Scientist: The target is the cytochrome b5 heme-binding domain-containing protein from Ramazzottius varieornatus.

Target sequence: MTSDGARMSKAEEQTFSWSEISQHTSANSLWVVVRDKTSPGSPLRVYDVTNFQKTHPGGHLILLKYAGTECSRAFAAVGHSKYAIKRMSQYRIGIAEADNVEPRK

Starting minibinder: SEAELRAEIERLWRALDREIARQREMVAEDGGRSEIARNGPRQARRLADALRRNPPPPEELREKLQEYVDGIRPFLRLVRYERRRARQ

The predicted pose of the binder on its target:
Amino acid sequence: MTSDGARMSKAEEQTFSWSEISQHTSANSLWVVVRDKTSPGSPLRVYDVTNFQKTHPGGHLILLKYAGTECSRAFAAVGHSKYAIKRMSQYRIGIAEADNVEPRK
Amino acid sequence: SEAELRAEIERLWRALDREIARQREMVAEDGGRSEIARNGPRQARRLADALRRNPPPPEELREKLQEYVDGIRPFLRLVRYERRRARQ
Repeated sequence: MTSDGARMSKAEEQTFSWSEISQHTSANSLWVVVRDKTSPGSPLRVYDVTNFQKTHPGGHLILLKYAGTECSRAFAAVGHSKYAIKRMSQYRIGIAEADNVEPRK
Repeated sequence: SEAELRAEIERLWRALDREIARQREMVAEDGGRSEIARNGPRQARRLADALRRNPPPPEELREKLQEYVDGIRPFLRLVRYERRRARQ
């Protein structure tokens, strides 16, 4: 019988390694990472946007371009509306390990 | 009211058509060379056509139209951002 305080008390975000994140680069499994400067510690938030591809009004190819990488600079440069940011939150699955490398591409 | 909701939906349809037209202008500026830029208006048109063929209830329709209109503007900026980076 499990007492699983981790499920309840620490619904804190799972931490993912960049090794794992970088494997999610296809239409069948597509993750992107964006730094959240509005939260304490400025965490690198990981989003599973696999199911957003079909409903993203800019198309799915732009998502694939950033798949498996941190796209914080692009995200900041374009200035997302509150509505777009709110929509992204539903795809949030955790955080990336801190102090990681910027995307090499 | 029901009349106000209907009027808002009509405004949003016109706004969506305008934003899709802006996507097409963006593609034309680059001579159609960017596959990413071309992908945007194709998908936006597909989404709009799906809503027209099988519209959800009016309140949900308004919400989806607003989402699509508000989603295209950052995409247009992102394509311009990426284009400038590619020229550097």

Colleague: All the structures and binding effects here are computed predictions, not measurements.

Scientist: The first design has Leu47→Met in the binder's second helix, where leucine rests against target Thr55. Does that make it a weaker binder?

Colleague: Yes, it is predicted to be weaker, so the starting design remains the parent, the one we build on. No reliable pose emerges, though leucine's branched shape may fit this target loop better than flexible methionine.

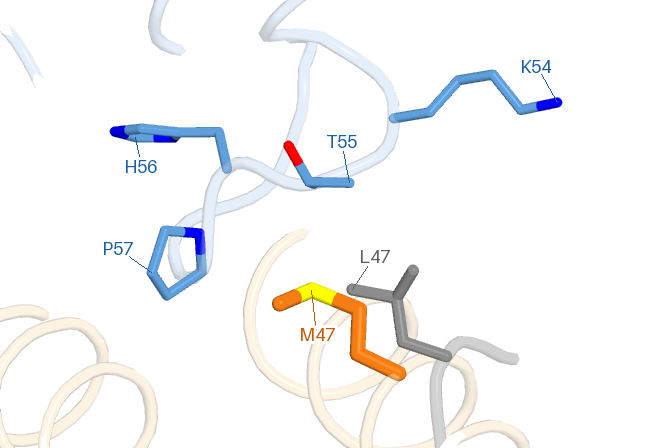
Leu47→Met near target Thr55 and Pro57, with the old side chain gray, the new one orange and target residues blue. Each close-up shows one of several predicted models, with close polar atoms joined by dashes; only those that persist from model to model count as bonds in the text.

Scientist: In the binder's third helix, Tyr81 lies against target Ala74 and Ala77. With Tyr81→Ile, does the binder become less sticky?

Colleague: No, it is modelled as about equally sticky, and the parent stays. Isoleucine makes no lasting target contact, which suggests that the ring contributes little.

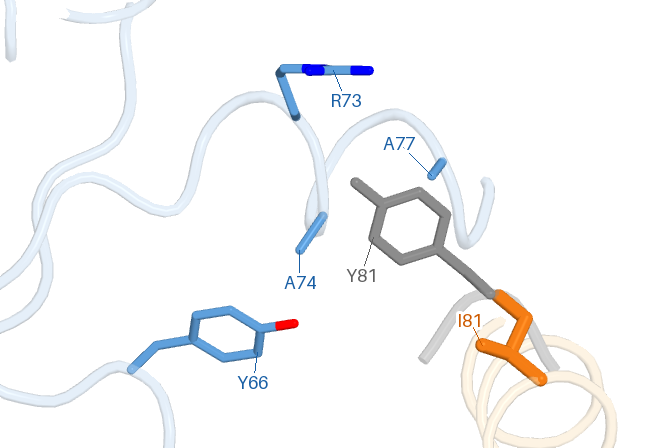
Tyr81→Ile with target Tyr66, Arg73, Ala74 and Ala77.

Scientist: Binder Asn39, in helix two, touches target Gly59 and Leu61 and hydrogen-bonds to the backbone of His60 and Leu61. Does Asn39→Asp improve binding over the parent?

Colleague: Yes, predicted binding improves, and this becomes the parent. Aspartate keeps the same contacts, so its charge may be the difference. Target His60 and Leu61 begin a helix, where exposed backbone NH groups generally welcome a negative side chain.

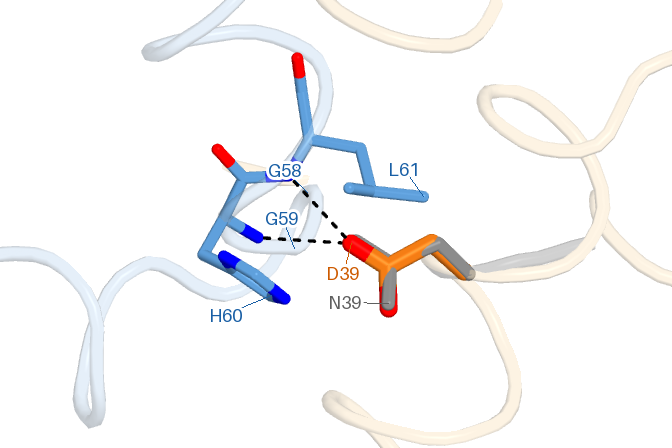
Asn39→Asp beside target Gly59, His60 and Leu61.

Scientist: Asp39→Tyr replaces that backbone partner, while Asp70→Glu changes a third-helix residue that only grazes target Ser81 and Tyr83. Is the pair an upgrade?

Colleague: No, a large predicted downgrade, with no dependable pose. Bulky, neutral tyrosine probably cannot stand in for aspartate at the helix tip, although the two edits' effects cannot be separated.

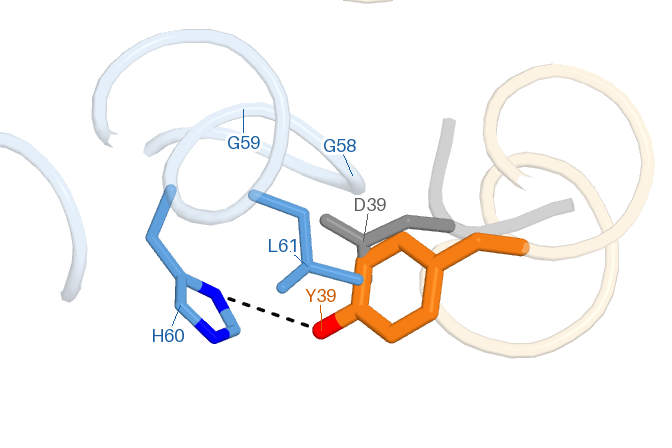
Asp39→Tyr with target Gly58 through Leu61.

Scientist: Binder Glu35, in helix two, leans on target Leu61, and binder Asp70 skims target Ser81 and Tyr83. Were the binder to carry Glu35→Tyr and Asp70→Phe, how would it fare?

Colleague: It is expected to fare worse than the parent. Phe70 settles against target Tyr83, but Tyr35 hardly reaches Leu61, and binder Leu47 loses a contact it has in the parent with target Pro57. The new aromatic contact apparently does not offset the pair's costs.

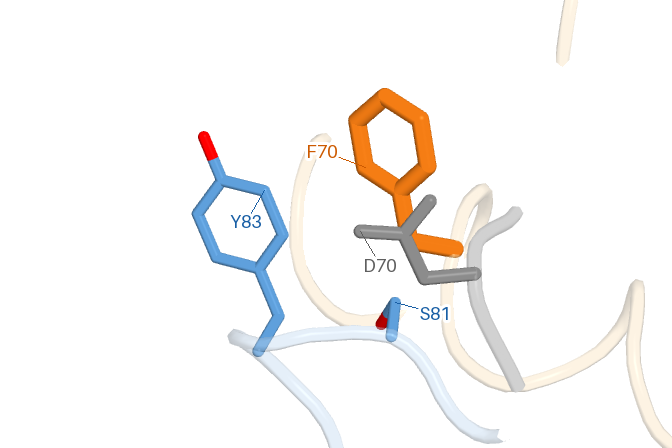
Asp70→Phe near target Ser81 and Tyr83.

Scientist: Binder Asp39 holds the target's helix tip, and Phe75, in the binder's third helix, covers target Gly58. Could Asp39→Gln with Phe75→Thr cost some grip?

Colleague: Yes, the modelled grip loosens. Gln39 keeps the backbone hydrogen bonds and adds one to target His60, while Thr75 only brushes Gly58. The lost charge, the lost ring or both may be responsible.

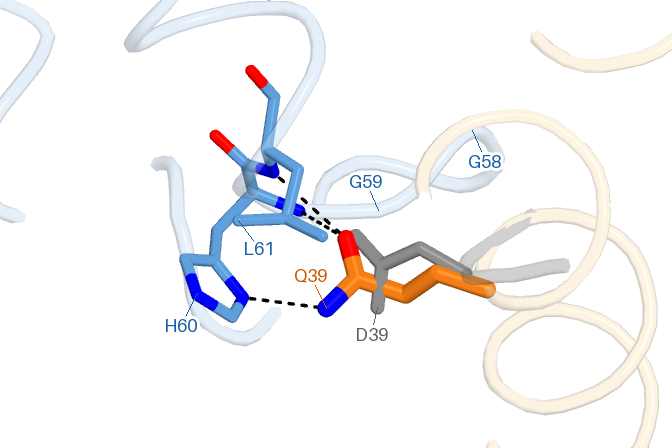
Asp39→Gln beside target Gly59, His60 and Leu61.

Scientist: Does Phe75→Asp alone, replacing that ring over target Gly58, make a weaker binder?

Colleague: Yes, weaker by prediction. Asp75 touches Gly58 and hydrogen-bonds to its backbone, but binder Leu47 and Ile72 both lose target Pro57. I infer that a large nonpolar side chain supports packing around this loop better than a small polar one.

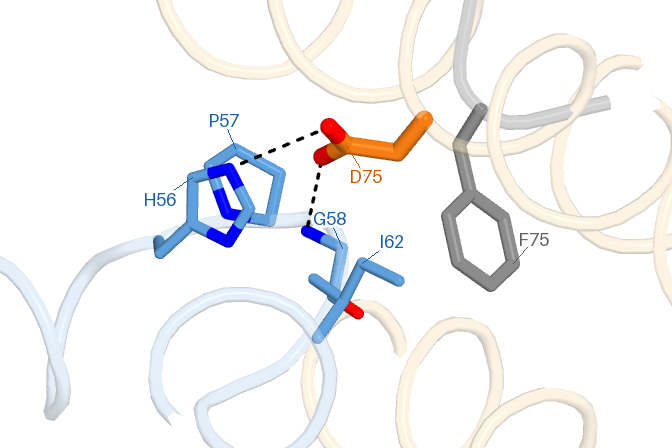
Phe75→Asp with target His56, Pro57, Gly58 and Ile62.

Scientist: The binder's second-helix Ile36 nestles among target Leu61, Ile62 and Lys65, while its third-helix Tyr68 lightly touches target Thr55 and Pro57. With Ile36→Ser and Tyr68→Trp, does it become less sticky?

Colleague: Yes, far less sticky in the predictions, and its placement is uncertain. Serine may leave a greasy patch uncovered, or tryptophan may crowd the loop.

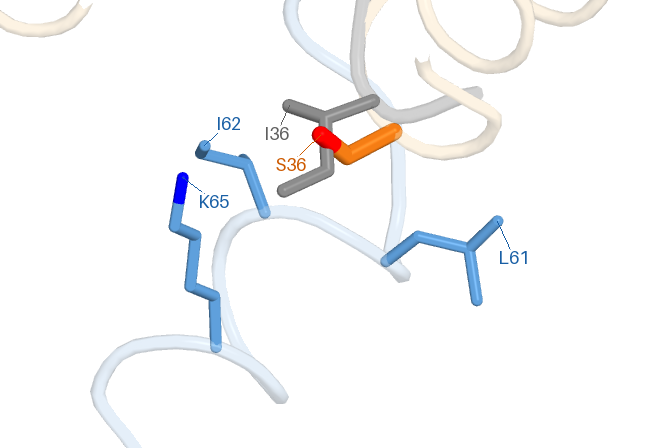
Ile36→Ser near target Leu61, Ile62 and Lys65.

Scientist: Ile36→Glu and Asp39→Arg change both the residue on that patch and the one bonded to the target's His60 and Leu61 backbone. Compared with the parent, does binding improve?

Colleague: No, computed binding declines sharply, without a trustworthy pose. Either edit could hurt, since one puts charge against nonpolar side chains and the other brings a positive group to a helix end that should prefer a negative one.

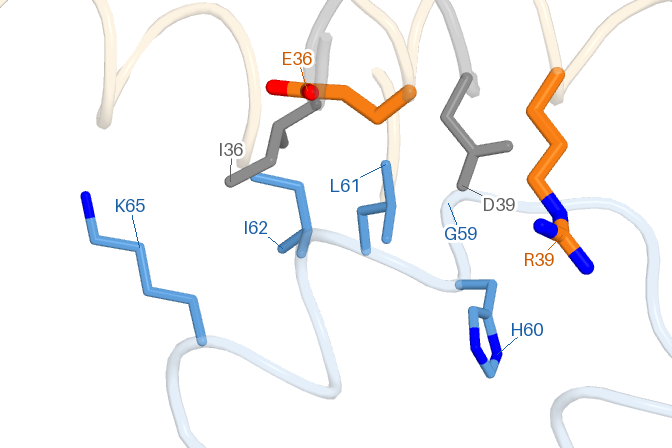
Ile36→Glu and Asp39→Arg with target His60, Leu61, Ile62 and Lys65.

Scientist: Asp39→Glu lengthens the acid at the target's helix tip, and Pro74→Glu replaces a third-helix residue that just reaches target Val78. Is that an upgrade?

Colleague: No, a predicted downgrade. Glu74 hydrogen-bonds to target His80, but Glu39 loses the backbone bonds and merely touches Leu61. Binder Gln43 also shifts its backbone bond from target His56 to Lys54. Charge alone seems insufficient at position 39, though Glu74 may share the blame.

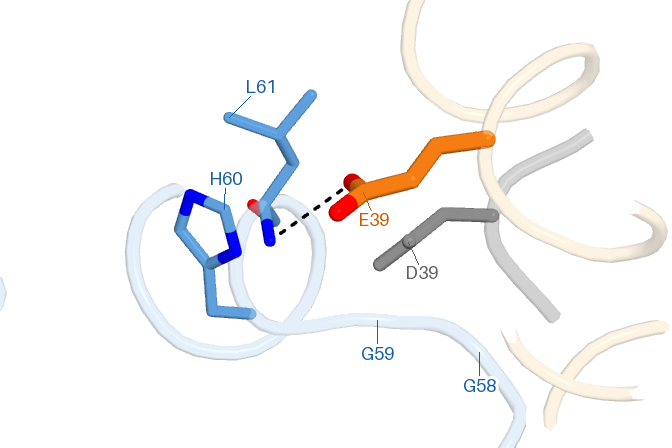
Asp39→Glu beside target Gly59, His60 and Leu61.

Scientist: In the parent, Glu35 meets target Leu61 and Tyr81 meets target Ala77. How would a binder with Glu35→Leu and Tyr81→Phe fare?

Colleague: Likely worse, according to the predictions. Phe81 contacts target Ala74 and Ala77, and binder Arg85 gains a hydrogen bond to target Tyr66, while Leu35 only grazes Leu61. Binder Leu47 slips off target Pro57, which may matter, but the contacts give no clear cause.

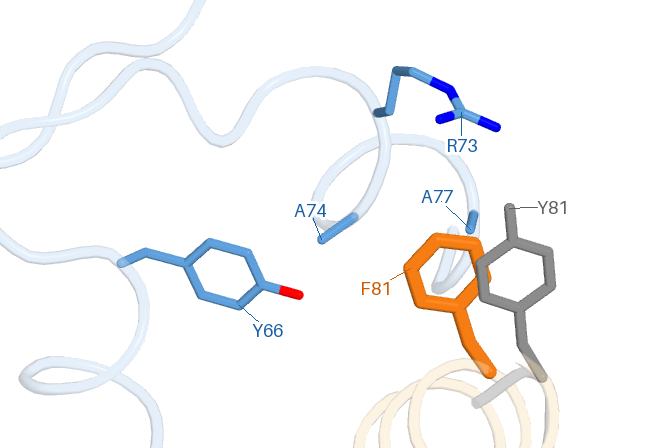
Tyr81→Phe with target Tyr66, Ala74 and Ala77.

Scientist: Glu35→Lys reverses the charge beside target Leu61, and Arg77→Pro changes a third-helix residue that brushes target Val78. Could they cost the binder some grip?

Colleague: Yes, the predicted grip loosens greatly. Pro77 sits against Val78, but Lys35 scarcely meets Leu61 and binder Ile72 loses target Pro57. Proline lacks the backbone NH that a helix relies on, so distortion is plausible, though this pair does not isolate it.

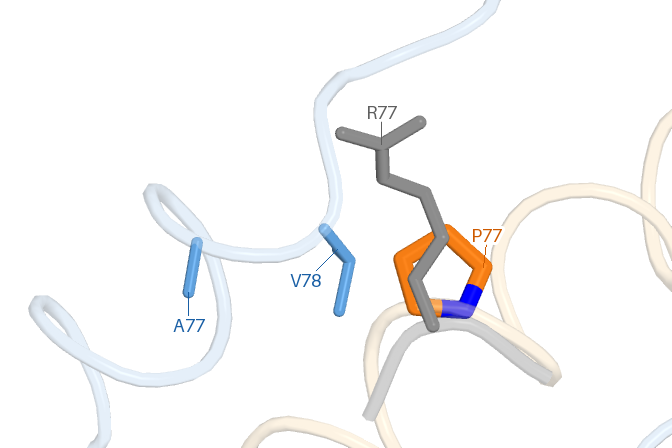
Arg77→Pro near target Ala77 and Val78.

Scientist: Asp39→Val alone replaces the partner of the target's His60 and Leu61 backbone. Does it make a weaker binder?

Colleague: Yes, it is predicted to be far weaker, with no convincing pose. Valine's side chain cannot accept hydrogen bonds, which supports the idea that this position is a polar anchor.

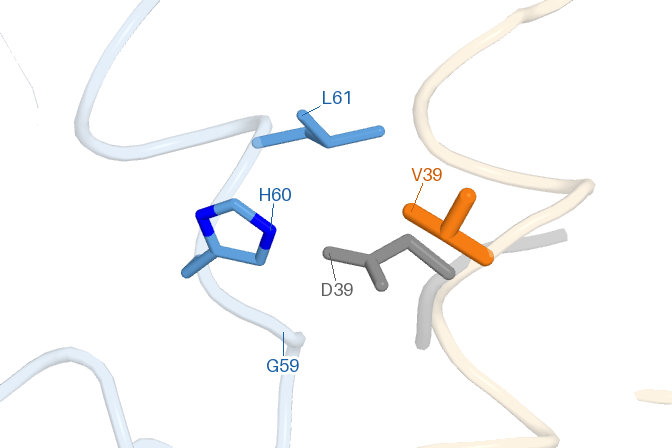
Asp39→Val laid onto the parent's pose, with target Gly59, His60 and Leu61.

Scientist: The parent's Leu47 lies across target Thr55 and Pro57. With Leu47→His, does the binder become less sticky?

Colleague: Yes, less sticky as modelled. His47 keeps Thr55 and hydrogen-bonds to the backbone of target Lys54, but neither it nor binder Ile72 holds Pro57. As with methionine, leucine's nonpolar shape seems hard to replace.

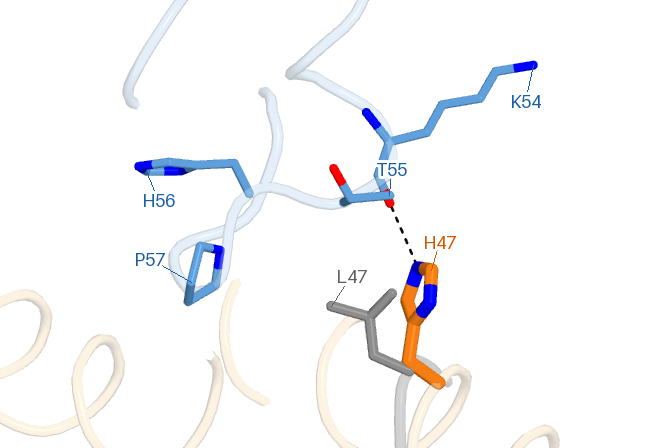
Leu47→His with target Lys54 through Pro57.

Scientist: Glu35→Asp shortens the side chain on target Leu61, and Tyr68→Gly removes a ring that skims target Thr55 and Pro57. Does this version bind better than the parent?

Colleague: No, predicted binding declines steeply. Asp35 and Gly68 make only glancing contact with Leu61 and Pro57 respectively, and binder Leu47 and Ile72 both come off Pro57. Tyr68 may brace those neighbors, and glycine tends to destabilize helices, but Asp35 could contribute too.

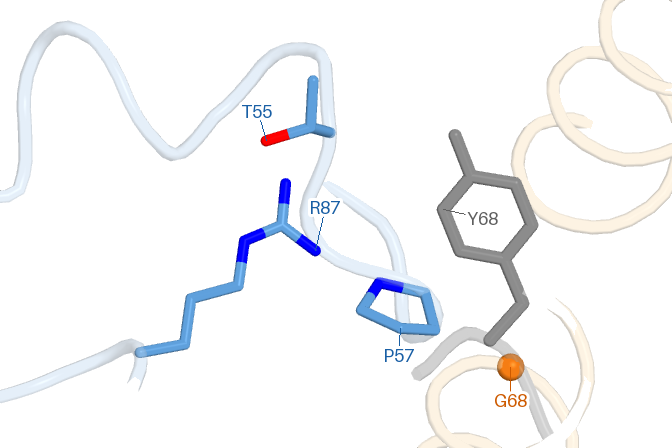
Tyr68→Gly with target Thr55, Pro57 and Arg87.

Scientist: Binder Pro41, in helix two, has no lasting target contact. Binder Glu82, in helix three, lies against target Lys65, forms a salt bridge with it and hydrogen-bonds to target Tyr66. Is Pro41→Phe with Glu82→Leu an upgrade?

Colleague: Yes, a predicted upgrade, and both edits join Asp39 in the new parent. Leu82 gives up the polar bonds but stays against Lys65, perhaps suiting its hydrocarbon stem. Phe41 has no stable target contact, though removing proline may steady the helix. Elsewhere, binder Glu67 gains contact with target Arg87, and Asp39 loses target Gly59. Neither edit can take sole credit.

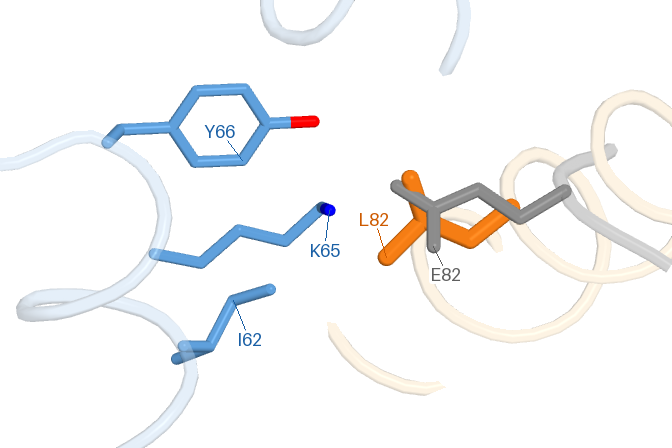
Glu82→Leu near target Ile62, Lys65 and Tyr66.

Scientist: Were this parent to carry Glu35→Ala, trimming the side chain on target Leu61, how would it fare?

Colleague: It is predicted to be about on par, so the parent stays. Ala35 hardly touches Leu61, and binder Gln66 picks up target Tyr83. Glu35's contact looks dispensable, hinting that the earlier pairs involving it suffer from their other edit or from the particular replacement.

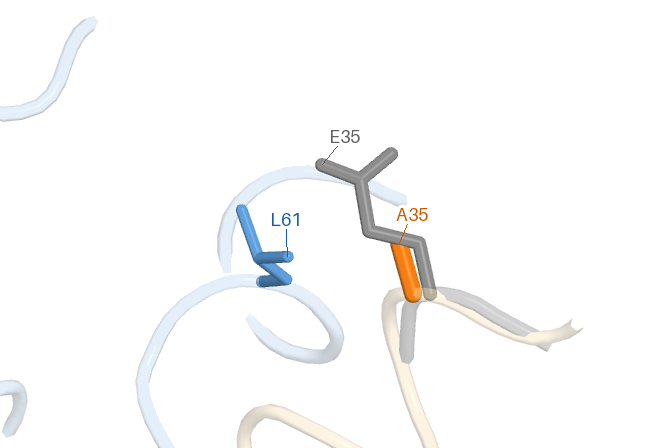
Glu35→Ala beside target Leu61.

Scientist: Which design comes out best overall?

Colleague: The one carrying Asn39→Asp, Pro41→Phe and Glu82→Leu. It is predicted to bind far better than the start, and its interface is modelled with confidence.

Final sequence: SEAELRAEIERLWRALDREIARQREMVAEDGGRSEIARDGFRQARRLADALRRNPPPPEELREKLQEYVDGIRPFLRLVRYLRRRARQ

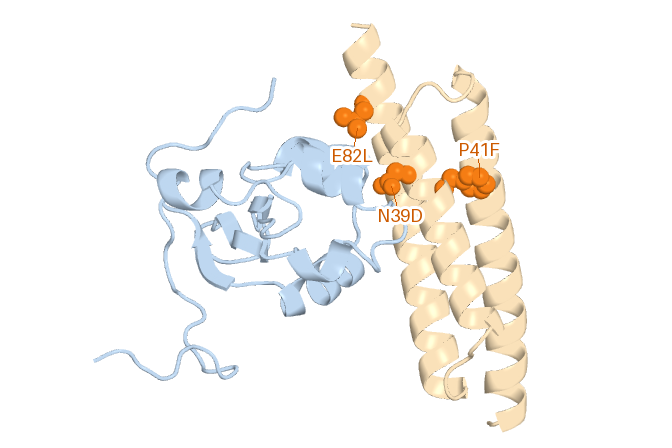
The whole final complex, with the target pale blue, the binder pale orange and the side chains from Asn39→Asp, Pro41→Phe and Glu82→Leu as orange spheres.

Scientist: So what does this target want from a binder?

Colleague: The predictions favor a short, negative side chain at binder position 39, bonded to the backbone of target His60 and Leu61. Around it they favor nonpolar packing: binder Ile36 on target Leu61, Ile62 and Lys65, and binder Leu47, Ile72 and Phe75 along the target loop from Thr55 to Gly58. Phe41 and Leu82 are favored as a pair. Binder Gln43 and Arg77 add hydrogen bonds to the target backbone, and binder Leu78 covers target Ile62 and Val78, though no single edit tests those three. Binder positions 35 and 81 tolerate alanine and isoleucine respectively.

The predictions argue against longer, neutral or positive residues at binder position 39, and against trading the packing around target Pro57 for a new hydrogen bond. Less certainly, because those edits come in pairs, they disfavor polar residues at binder position 36, glycine at 68 and proline at 77.